# Side-chain replacements in an antibody against an EthD family reductase

The target is an EthD family reductase: MIKITFCLTRLPHLSREAFQTYWRETHAPLVAARAELLKIRRYVQSHTLPDEAFAGLAASRAGPPAYDGVAELWWDRIEDLGSDDPAARRAGLELLEDERNFIDLAKSPIFLVEEHEIVRR

The starting antibody Fv, with its heavy and light chains each numbered sequentially: VH: QVQLVQSGAEVKKPGASVKVSCKAFGYTFTDSTIHWVRQAPGQGLEWVGWIHPKWGFTNYAQKFQGRVTMTRDTSISTAYMELSRLRSDDTAVYYCARYDISSLGFDIWGQGTMVTVSS VL: DIQMTQSPSSVSASVGDRVTIACRASESVGEFLNWYQQRPGKAPQLLIYAADSLHSGVPSRFSGSGSGTDFTLTINSLQPEDFATYYCQQSFKYPLTFGGGTKLEIK

The predicted pose of the binder on its target:
């Protein structure tokens, strides 16, 4: 199983709340409607809490500002990404087009990951 | 029938403002972004920006940032573009257009609104 | 900003001719390249989207090709109604930008 991690920065004029609401209410249904065609096995949206909820944790590390959310998507195999099927390719382009409505893509890193479960409780 | 119908031609003095309307028919107005594109006489097409009718989100070309305001009234399925501090080089036909993600382009255009800025 | 360069700026052709119009982007736009037709006094109309896909109702004599930076619109059997100006447009990165246009004139 392979996973995409997509760390999202909102468009400059949006509040975090507006970004997260669009993401959940408008973008998420578009992904869900295309999930079978794109072979997505699992899709999780992690919505960044208000900064005060983790201010001490962040300050102790002196790191960069938090992303506004993280999208995680799972596939069975890496070959299921870059499909040759024209319909699947079109569906991917449609989702990317909707991302431009709320995501600052140039400031939003996307990458493939391999998961290593260290603790299970 | 899906269409966008714009307000009529405007003649303005330099320094004034203009507000152009764009009314949608035959589709769910809140499902697609509305973009504004202008064309100076005898010239090509220039993108001004967009508004998302449901959320009110906007994105403006940097050239127009600070002079353009895009709004909408969802109760009458109408988008608006207001351009302030008009100059003679703002003389153009202003189009509204629907950007549909399923056709990845401007699939429906308004008829255009001529805005003439002259002293 | 991604600059879109069209060539030629104008072309004269006869009914039945094959016409080819080129569009070059200053950086890769992937497949996010559209073609529009604008008849005199009218709004533009979408012809081709995603570089090579015909918009609904567009005649099959129109075709698009290319990816990345170099794109082509082809009209295989020119008809009298094809007499118009043609624009390419990239939708990869803001601001959205158009080519300068290619005016197609009948001989």
């Amino acid at each position: 199983m392979i996973k995409i991690t997509f760390c999202l920065t909102r468009l400059p004029h949006l509040s975090r709340e507006a970004f997260q609401t669009y993401w959940r209410e408008t973008h998420a249904p578009l992904v869900a409607a295309r999930a079978e065609l794109l072979k997505i096995r699992r899709y999780v949206q992690s919505h960044t809490l208000p900064d005060e909820a983790f201010a001490g944790l962040a300050a102790s590390r002196a790191g960069p500002p938090a992303y506004d959310g993280v999208a995680e998507l799972w596939w069975d195999r890496i070959e299921d990404l870059g499909s040759d099927d024209p319909a699947a390719r079109r569906a991917g382009l449609e989702l990317l087009e909707d991302e431009r409505n709320f995501i600052d893509l140039a400031k939003s890193p996307i990458f493939l990951v391999e998961e290593h479960e260290i603790v299970r409780r | 029938q899906v269409q966008l119908v714009q307000s009529g031609a405007e003649v303005k003095k330099p320094g004034a403002s203009v507000k152009v309307s764009c009314k949608a028919f035959g589709y769910t107005f809140t499902d697609s972004t509305i973009h504004w594109v202008r064309q100076a006489p005898g010239q090509g097409l220039e993108w001004v920006g967009w508004i998302h009718p449901k959320w009110g989100f906007t994105n403006y070309a940097q050239k127009f940032q600070g002079r353009v305001t895009m709004t909408r009234d969802t109760s009458i399925s109408t988008a608006y573009m207001e351009l302030s501090r008009l100059r003679s080089d703002d003389t153009a036909v202003y189009y509204c257009a629907r950007y549909d993600i399923s056709s990845l382009g401007f699939d429906i255009w308004g008829q255009g609104t001529m805005v003439t800025v002259s002293s | 900003d991604i600059q879109m360069t069209q060539s030629p700026s104008s072309v004269s052709a006869s009914v039945g001719d094959r016409v080819t119009i080129a569009c070059r982007a200053s950086e890769s736009v992937g497949e996010f390249l559209n073609w529009y037709q604008q008849r005199p006094g009218k709004a533009p109309q979408l012809l081709i989207y995603a570089a090579d896909s015909l918009h609904s109702g567009v005649p099959s004599r129109f075709s698009g090709s290319g990816s990345g930076t170099d794109f082509t619109l082809t009209i295989n059997s020119l008809q009298p109604e094809d007499f118009a100006t043609y624009y390419c447009q990239q939708s990869f990165k803001y601001p959205l930008t158009f080519g300068g246009g290619t005016k197609l004139e009948i001989k």

Every structure and binding effect described here is inferred by computation, and none has been measured.

1. What is the net effect on binding when the starting design, our template, takes light Phe32Trp and light Phe92Tyr? A large loss is predicted. In the template, light Phe32 rests against target Leu93, Leu96 and Glu97, while the backbone of light Phe92 hydrogen-bonds to target Arg100. The variant cannot be placed reliably on the target. Both replacements add bulk, so crowding is plausible, but neither can be blamed alone. The template stays.

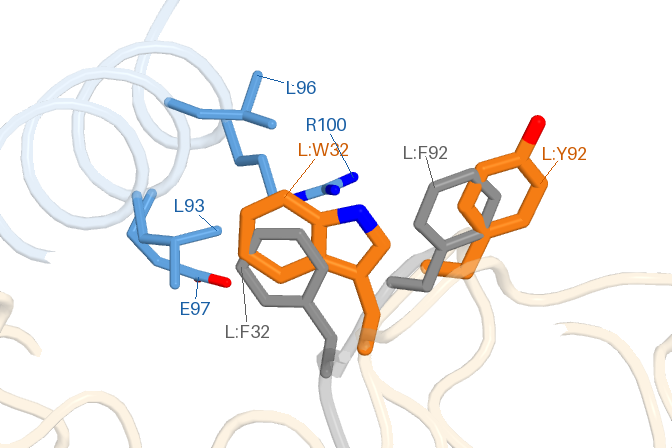
Light Phe32Trp and Phe92Tyr with target Leu93, Leu96, Glu97 and Arg100, showing old side chains in gray, new ones in orange and target residues in blue. Throughout, dashed lines are the polar contacts of just the one model drawn; the discussion ignores those that don't recur across predictions.

2. Does the antibody bind better with light Tyr94Arg? No, predicted binding is about the same. Light Tyr94 lies against target Arg100 and hydrogen-bonds to its backbone. Arginine keeps that bond and trades the packing for a hydrogen bond to target Asn101. Elsewhere, light Glu31 gains contact with target Leu93, light Phe32 loses contact with target Glu97, and light Tyr49 loses its hydrogen bond to target Arg90. These changes seem to cancel, and the replacement is not kept.

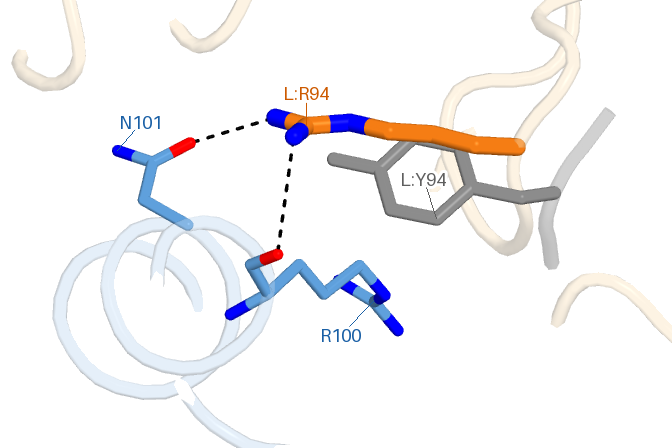
Light Tyr94Arg with target Arg100 and Asn101.

3. A colleague asks about heavy Ser102Gly with light Phe92Arg: does this variant bind more poorly or more strongly than the template? It is predicted to bind more poorly. Heavy Ser102 only grazes target Glu94, whereas glycine makes a backbone hydrogen bond to target Arg90. However, light Arg92 loses the backbone bond to target Arg100, and heavy Ile101 loses its packing against target Leu30. Repulsion between light Arg92 and target Arg100 may contribute, although this step does not separate the replacements. Both are dropped.

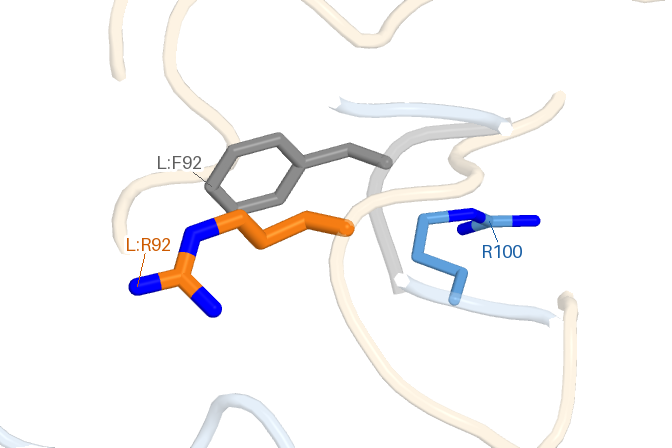
Light Phe92Arg with target Arg100.

4. How does heavy Trp55Glu affect the thermodynamic favourability of binding? It goes down sharply in the prediction. The tryptophan covers target Thr21, Tyr22, Glu25 and Thr26, and hydrogen-bonds to Thr26. No dependable bound structure emerges with glutamate, which probably cannot cover the same stretch of helix and would bring a negative charge near target Glu25. Tryptophan stays.

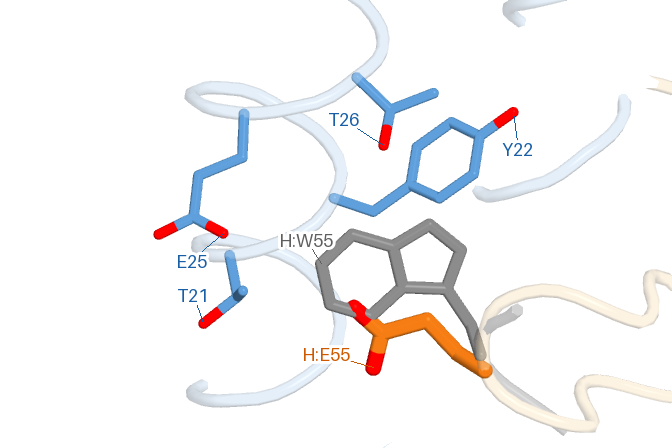
Heavy Trp55Glu with target Thr21, Tyr22, Glu25 and Thr26.

5. Does the variant with heavy Trp55Glu and light Phe32Leu gain or lose affinity? It loses much of its predicted affinity, and its position on the target is uncertain. Two aromatic side chains go, one from the patch around target Tyr22 and one from beside target Leu93 and Leu96. Since heavy Trp55Glu alone produces a large predicted loss in step 4, this says little about the leucine. Neither is kept.

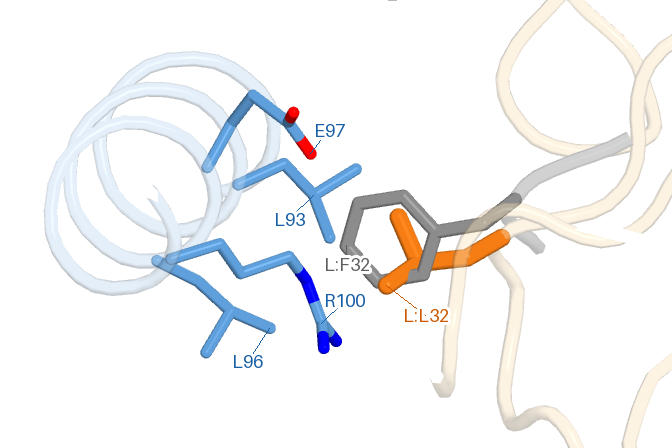
Light Phe32Leu with target Leu93, Leu96, Glu97 and Arg100.

6. What is the net effect of making heavy Phe57Leu in the template? A large loss in modelled binding. The phenyl ring sits against target Leu14, Ala18 and Tyr22, and the leucine variant has no trustworthy binding geometry. Leucine is also hydrophobic, which suggests that the ring's reach or flat shape matters on this patch. The template is unchanged.

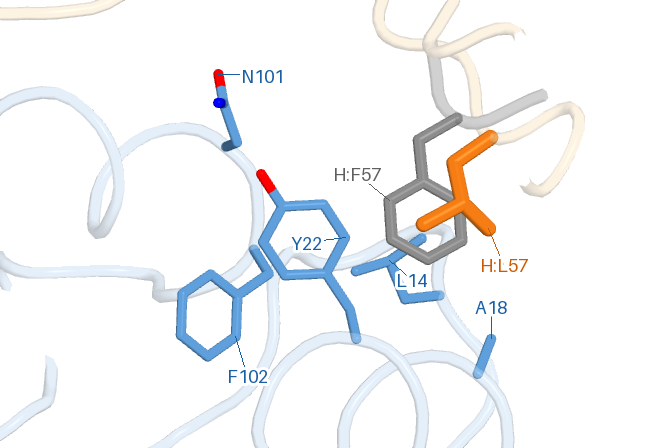
Heavy Phe57Leu with target Leu14, Ala18, Tyr22, Asn101 and Phe102.

7. Does the antibody bind better with heavy Ile101Val and light Tyr94Phe? No, it is predicted to bind far worse, with no reliable complex to inspect. Valine shortens the side chain that meets target Leu30, and phenylalanine lacks the hydroxyl that presumably bonds to the backbone of target Arg100. Either small deletion could matter, or both, and the pair is set aside.

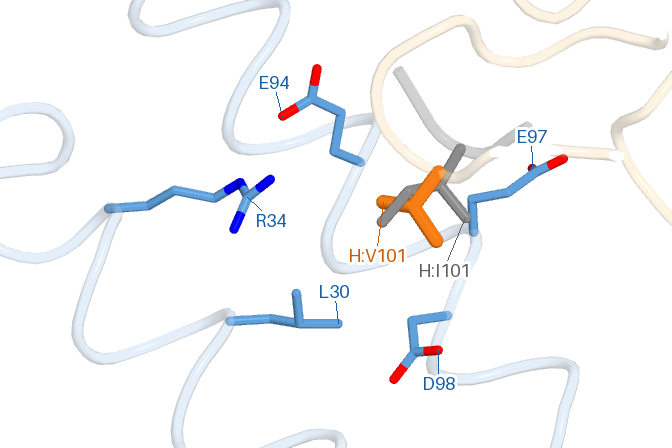
Heavy Ile101Val with target Leu30, Arg34, Glu94, Glu97 and Asp98.

8. What would you tell a colleague who asks how the heavy Leu104Trp variant compares with the template? It is expected to bind far more poorly. Heavy Leu104 fits against target Leu93, Glu94 and Glu97 on one face of a helix. The much larger indole may not fit there, though the variant's placement is too uncertain to show a specific clash. Leucine stays.

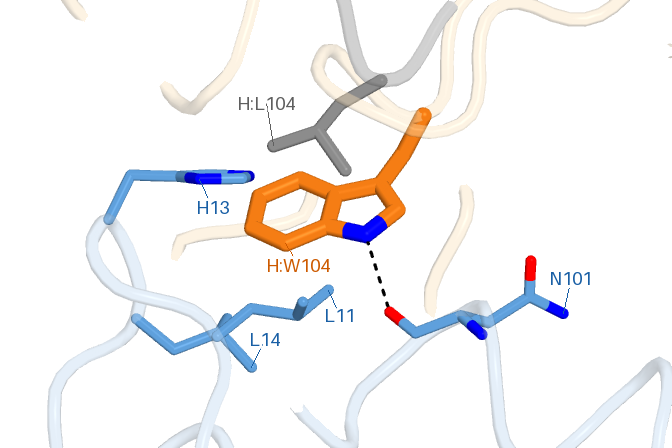
Heavy Leu104Trp, with the old binder laid onto the new pose, and target Leu11, His13, Leu14 and Asn101.

9. Does the light Ser53Trp variant gain or lose affinity? Neither; computed affinity is about unchanged. Serine hydrogen-bonds to target Arg90, while tryptophan lies against target Arg89 and Arg90, a common pairing for an aromatic ring. Heavy Ser102 also gains a backbone hydrogen bond to target Arg90. The position appears to tolerate bulk without profiting from it, and the template keeps serine.

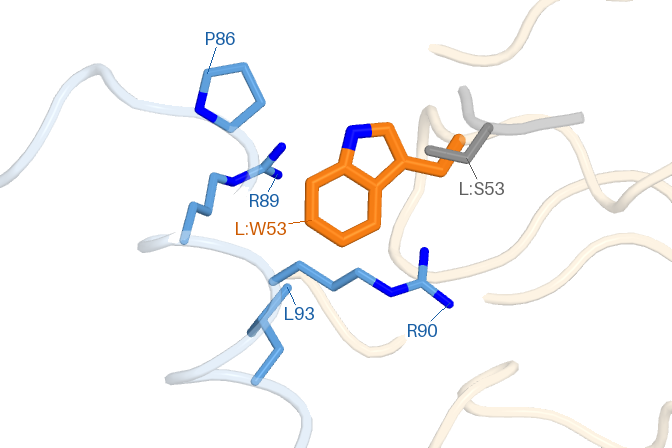
Light Ser53Trp with target Pro86, Arg89, Arg90 and Leu93.

10. How is the thermodynamic favourability of binding affected by heavy Thr33Ser? It is predicted to fall steeply, and the bound arrangement becomes uncertain. Heavy Thr33 only brushes target Asn101, so its contacts do not explain the result. Its methyl group might help to position the antibody's own loops, but that is conjecture. Threonine stays.

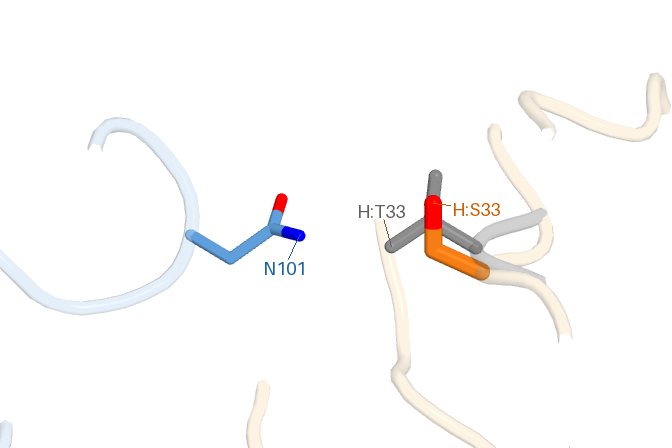
Heavy Thr33Ser with target Asn101.

11. What is the net effect on binding of light Phe92Trp? A large predicted loss, without a credible bound structure. Light Phe92 bonds to target Arg100 through its backbone, which tryptophan could also do in principle. The larger ring may disturb the loop that presents this bond. The variants carrying tyrosine or arginine here are consistent with a sensitive position, though each has a second replacement. Phenylalanine is retained.

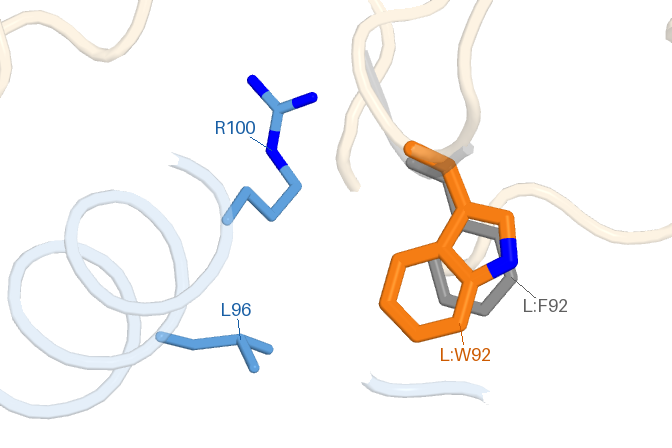
Light Phe92Trp with target Leu96 and Arg100.

12. Does the antibody bind better with heavy Phe57Lys? No, modelled binding is far worse, and the new contacts cannot be assigned reliably. A flexible, charged side chain is probably a poor partner for target Leu14, Ala18 and Tyr22. Together with step 6, this suggests a preference for a broad, nonpolar ring, which the template keeps.

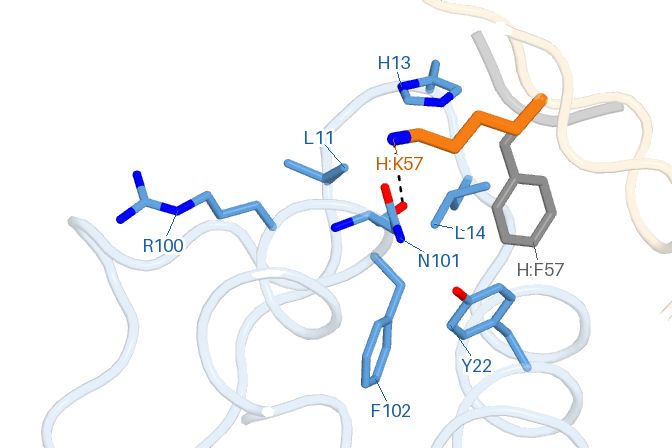
Heavy Phe57Lys with target Leu11, His13, Leu14, Tyr22, Arg100, Asn101 and Phe102.

13. A colleague wants an opinion on heavy Ile101Val with light Tyr94Lys: is binding weaker or stronger? It is predicted to be much weaker, with no well-defined complex. The original residues meet target Leu30 and Arg100, respectively. Valine is common to this step and step 7, and light position 94 tolerates arginine, so suspicion falls on the shortened heavy residue. Valine is never tested alone, however, and lysine need not behave like arginine. Neither replacement is kept.

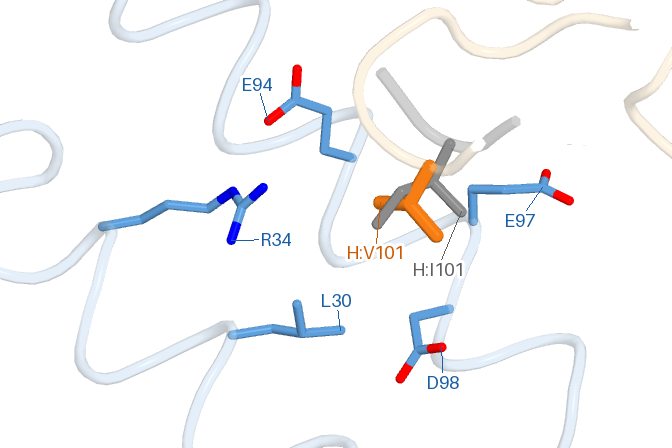
Heavy Ile101Val with target Leu30, Arg34, Glu94, Glu97 and Asp98.

14. How does heavy Tyr99Leu affect the thermodynamic favourability of binding? It goes up in the prediction. Tyrosine both touches and hydrogen-bonds to target Glu97, while leucine keeps only the packing. Light Phe32 also loses contact with that glutamate. These losses do not explain the improvement, though a smaller side chain may let the surfaces settle together with less strain. This variant becomes the template.

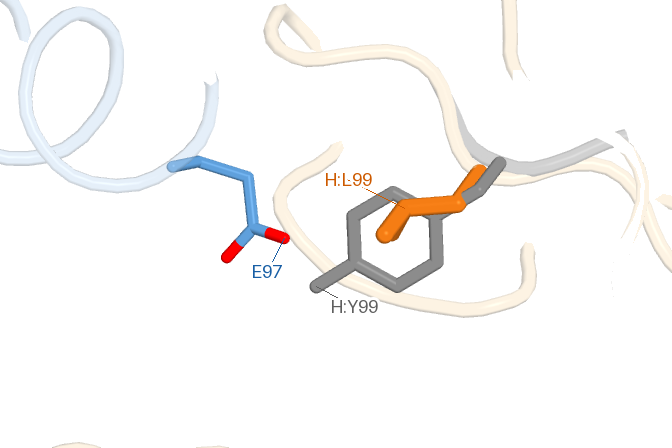
Heavy Tyr99Leu with target Glu97.

15. Does the template gain or lose affinity with light Phe32Ile? It gains predicted affinity. Phenylalanine presses against target Leu93 and Leu96, whereas isoleucine only skims these residues and target Arg100. The contacts alone do not account for the gain, but a compact hydrophobic residue may ease crowding along the helix. The tryptophan and leucine variants do not contradict this, since both carry other replacements. Isoleucine joins heavy Leu99 in the template.

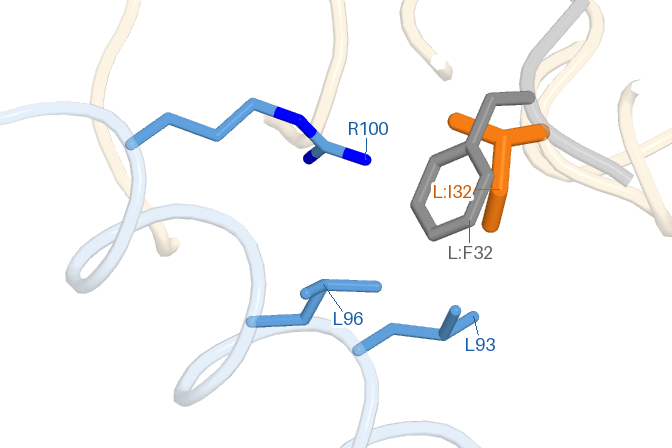
Light Phe32Ile with target Leu93, Leu96 and Arg100.

16. What is the net effect of light Tyr49Asn together with light Ser91Gly? A net gain in predicted binding. At framework position 49, asparagine keeps the hydrogen bond to target Arg90 with a smaller side chain. Glycine preserves the bond to target Arg100, which comes from the backbone. Light Ala50 loses a backbone hydrogen bond to target Arg89, so the contacts offer no clear reason for the gain. Reduced bulk may help, but neither replacement can take sole credit. Both are carried forward.

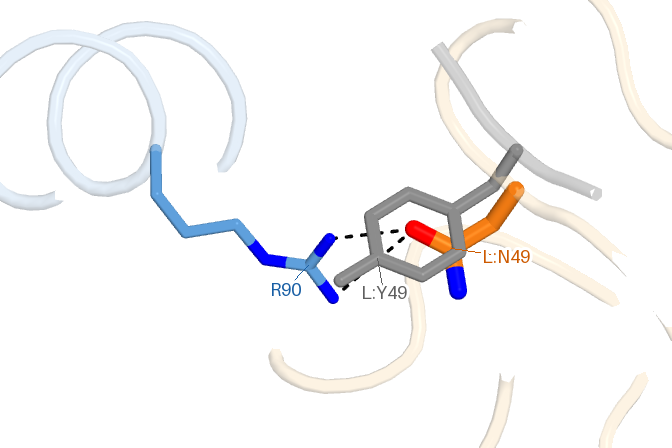
Light Tyr49Asn with target Arg90.

The best design overall carries heavy Tyr99Leu and light Phe32Ile, Tyr49Asn and Ser91Gly. It is predicted to bind far better than the starting antibody, and its interface is modelled with confidence.

Its sequence is: VH: QVQLVQSGAEVKKPGASVKVSCKAFGYTFTDSTIHWVRQAPGQGLEWVGWIHPKWGFTNYAQKFQGRVTMTRDTSISTAYMELSRLRSDDTAVYYCARLDISSLGFDIWGQGTMVTVSS VL: DIQMTQSPSSVSASVGDRVTIACRASESVGEILNWYQQRPGKAPQLLINAADSLHSGVPSRFSGSGSGTDFTLTINSLQPEDFATYYCQQGFKYPLTFGGGTKLEIK

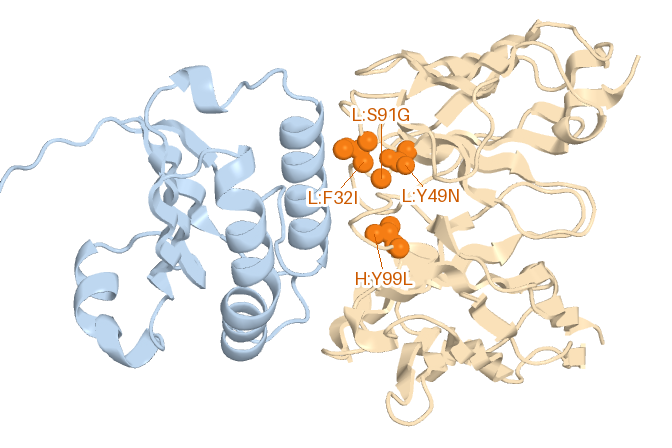
The whole final complex, with the target in pale blue, the antibody in pale orange and the side chains that differ from the start as orange spheres.

Around target Tyr22, the predictions favour aromatic side chains. Heavy Trp55 covers target Thr21, Tyr22 and Glu25 and bonds to Thr26, while heavy Phe57 meets target Leu14, Ala18 and Tyr22. Heavy His52 also touches target Tyr22, and heavy Trp50 lies against target Leu11 and Asn101, although neither position is varied.

Along the target helix from Arg89 to Asn101, they favour medium-sized aliphatic residues: heavy Leu99 against target Glu97, heavy Ile101 reaching across to target Leu30, heavy Leu104 against target Arg90, Leu93, Glu94 and Glu97, and light Ile32 in glancing contact. Polar contacts complete the modelled interface. Light Glu31 forms a salt bridge with target Arg89, light Asn49 and the backbone of heavy Ser102 bond to target Arg90, and light Gly91, Phe92 and Tyr94 bond to target Arg100.

The predictions argue against glutamate at heavy 55, leucine or lysine at heavy 57, serine at heavy 33, tryptophan at heavy 104 or light 92 and, less certainly, valine at heavy 101. Overall, they favour keeping the aromatic cluster around target Tyr22 while selectively reducing bulk beside the helix that carries target Glu97, even at the cost of a hydrogen bond.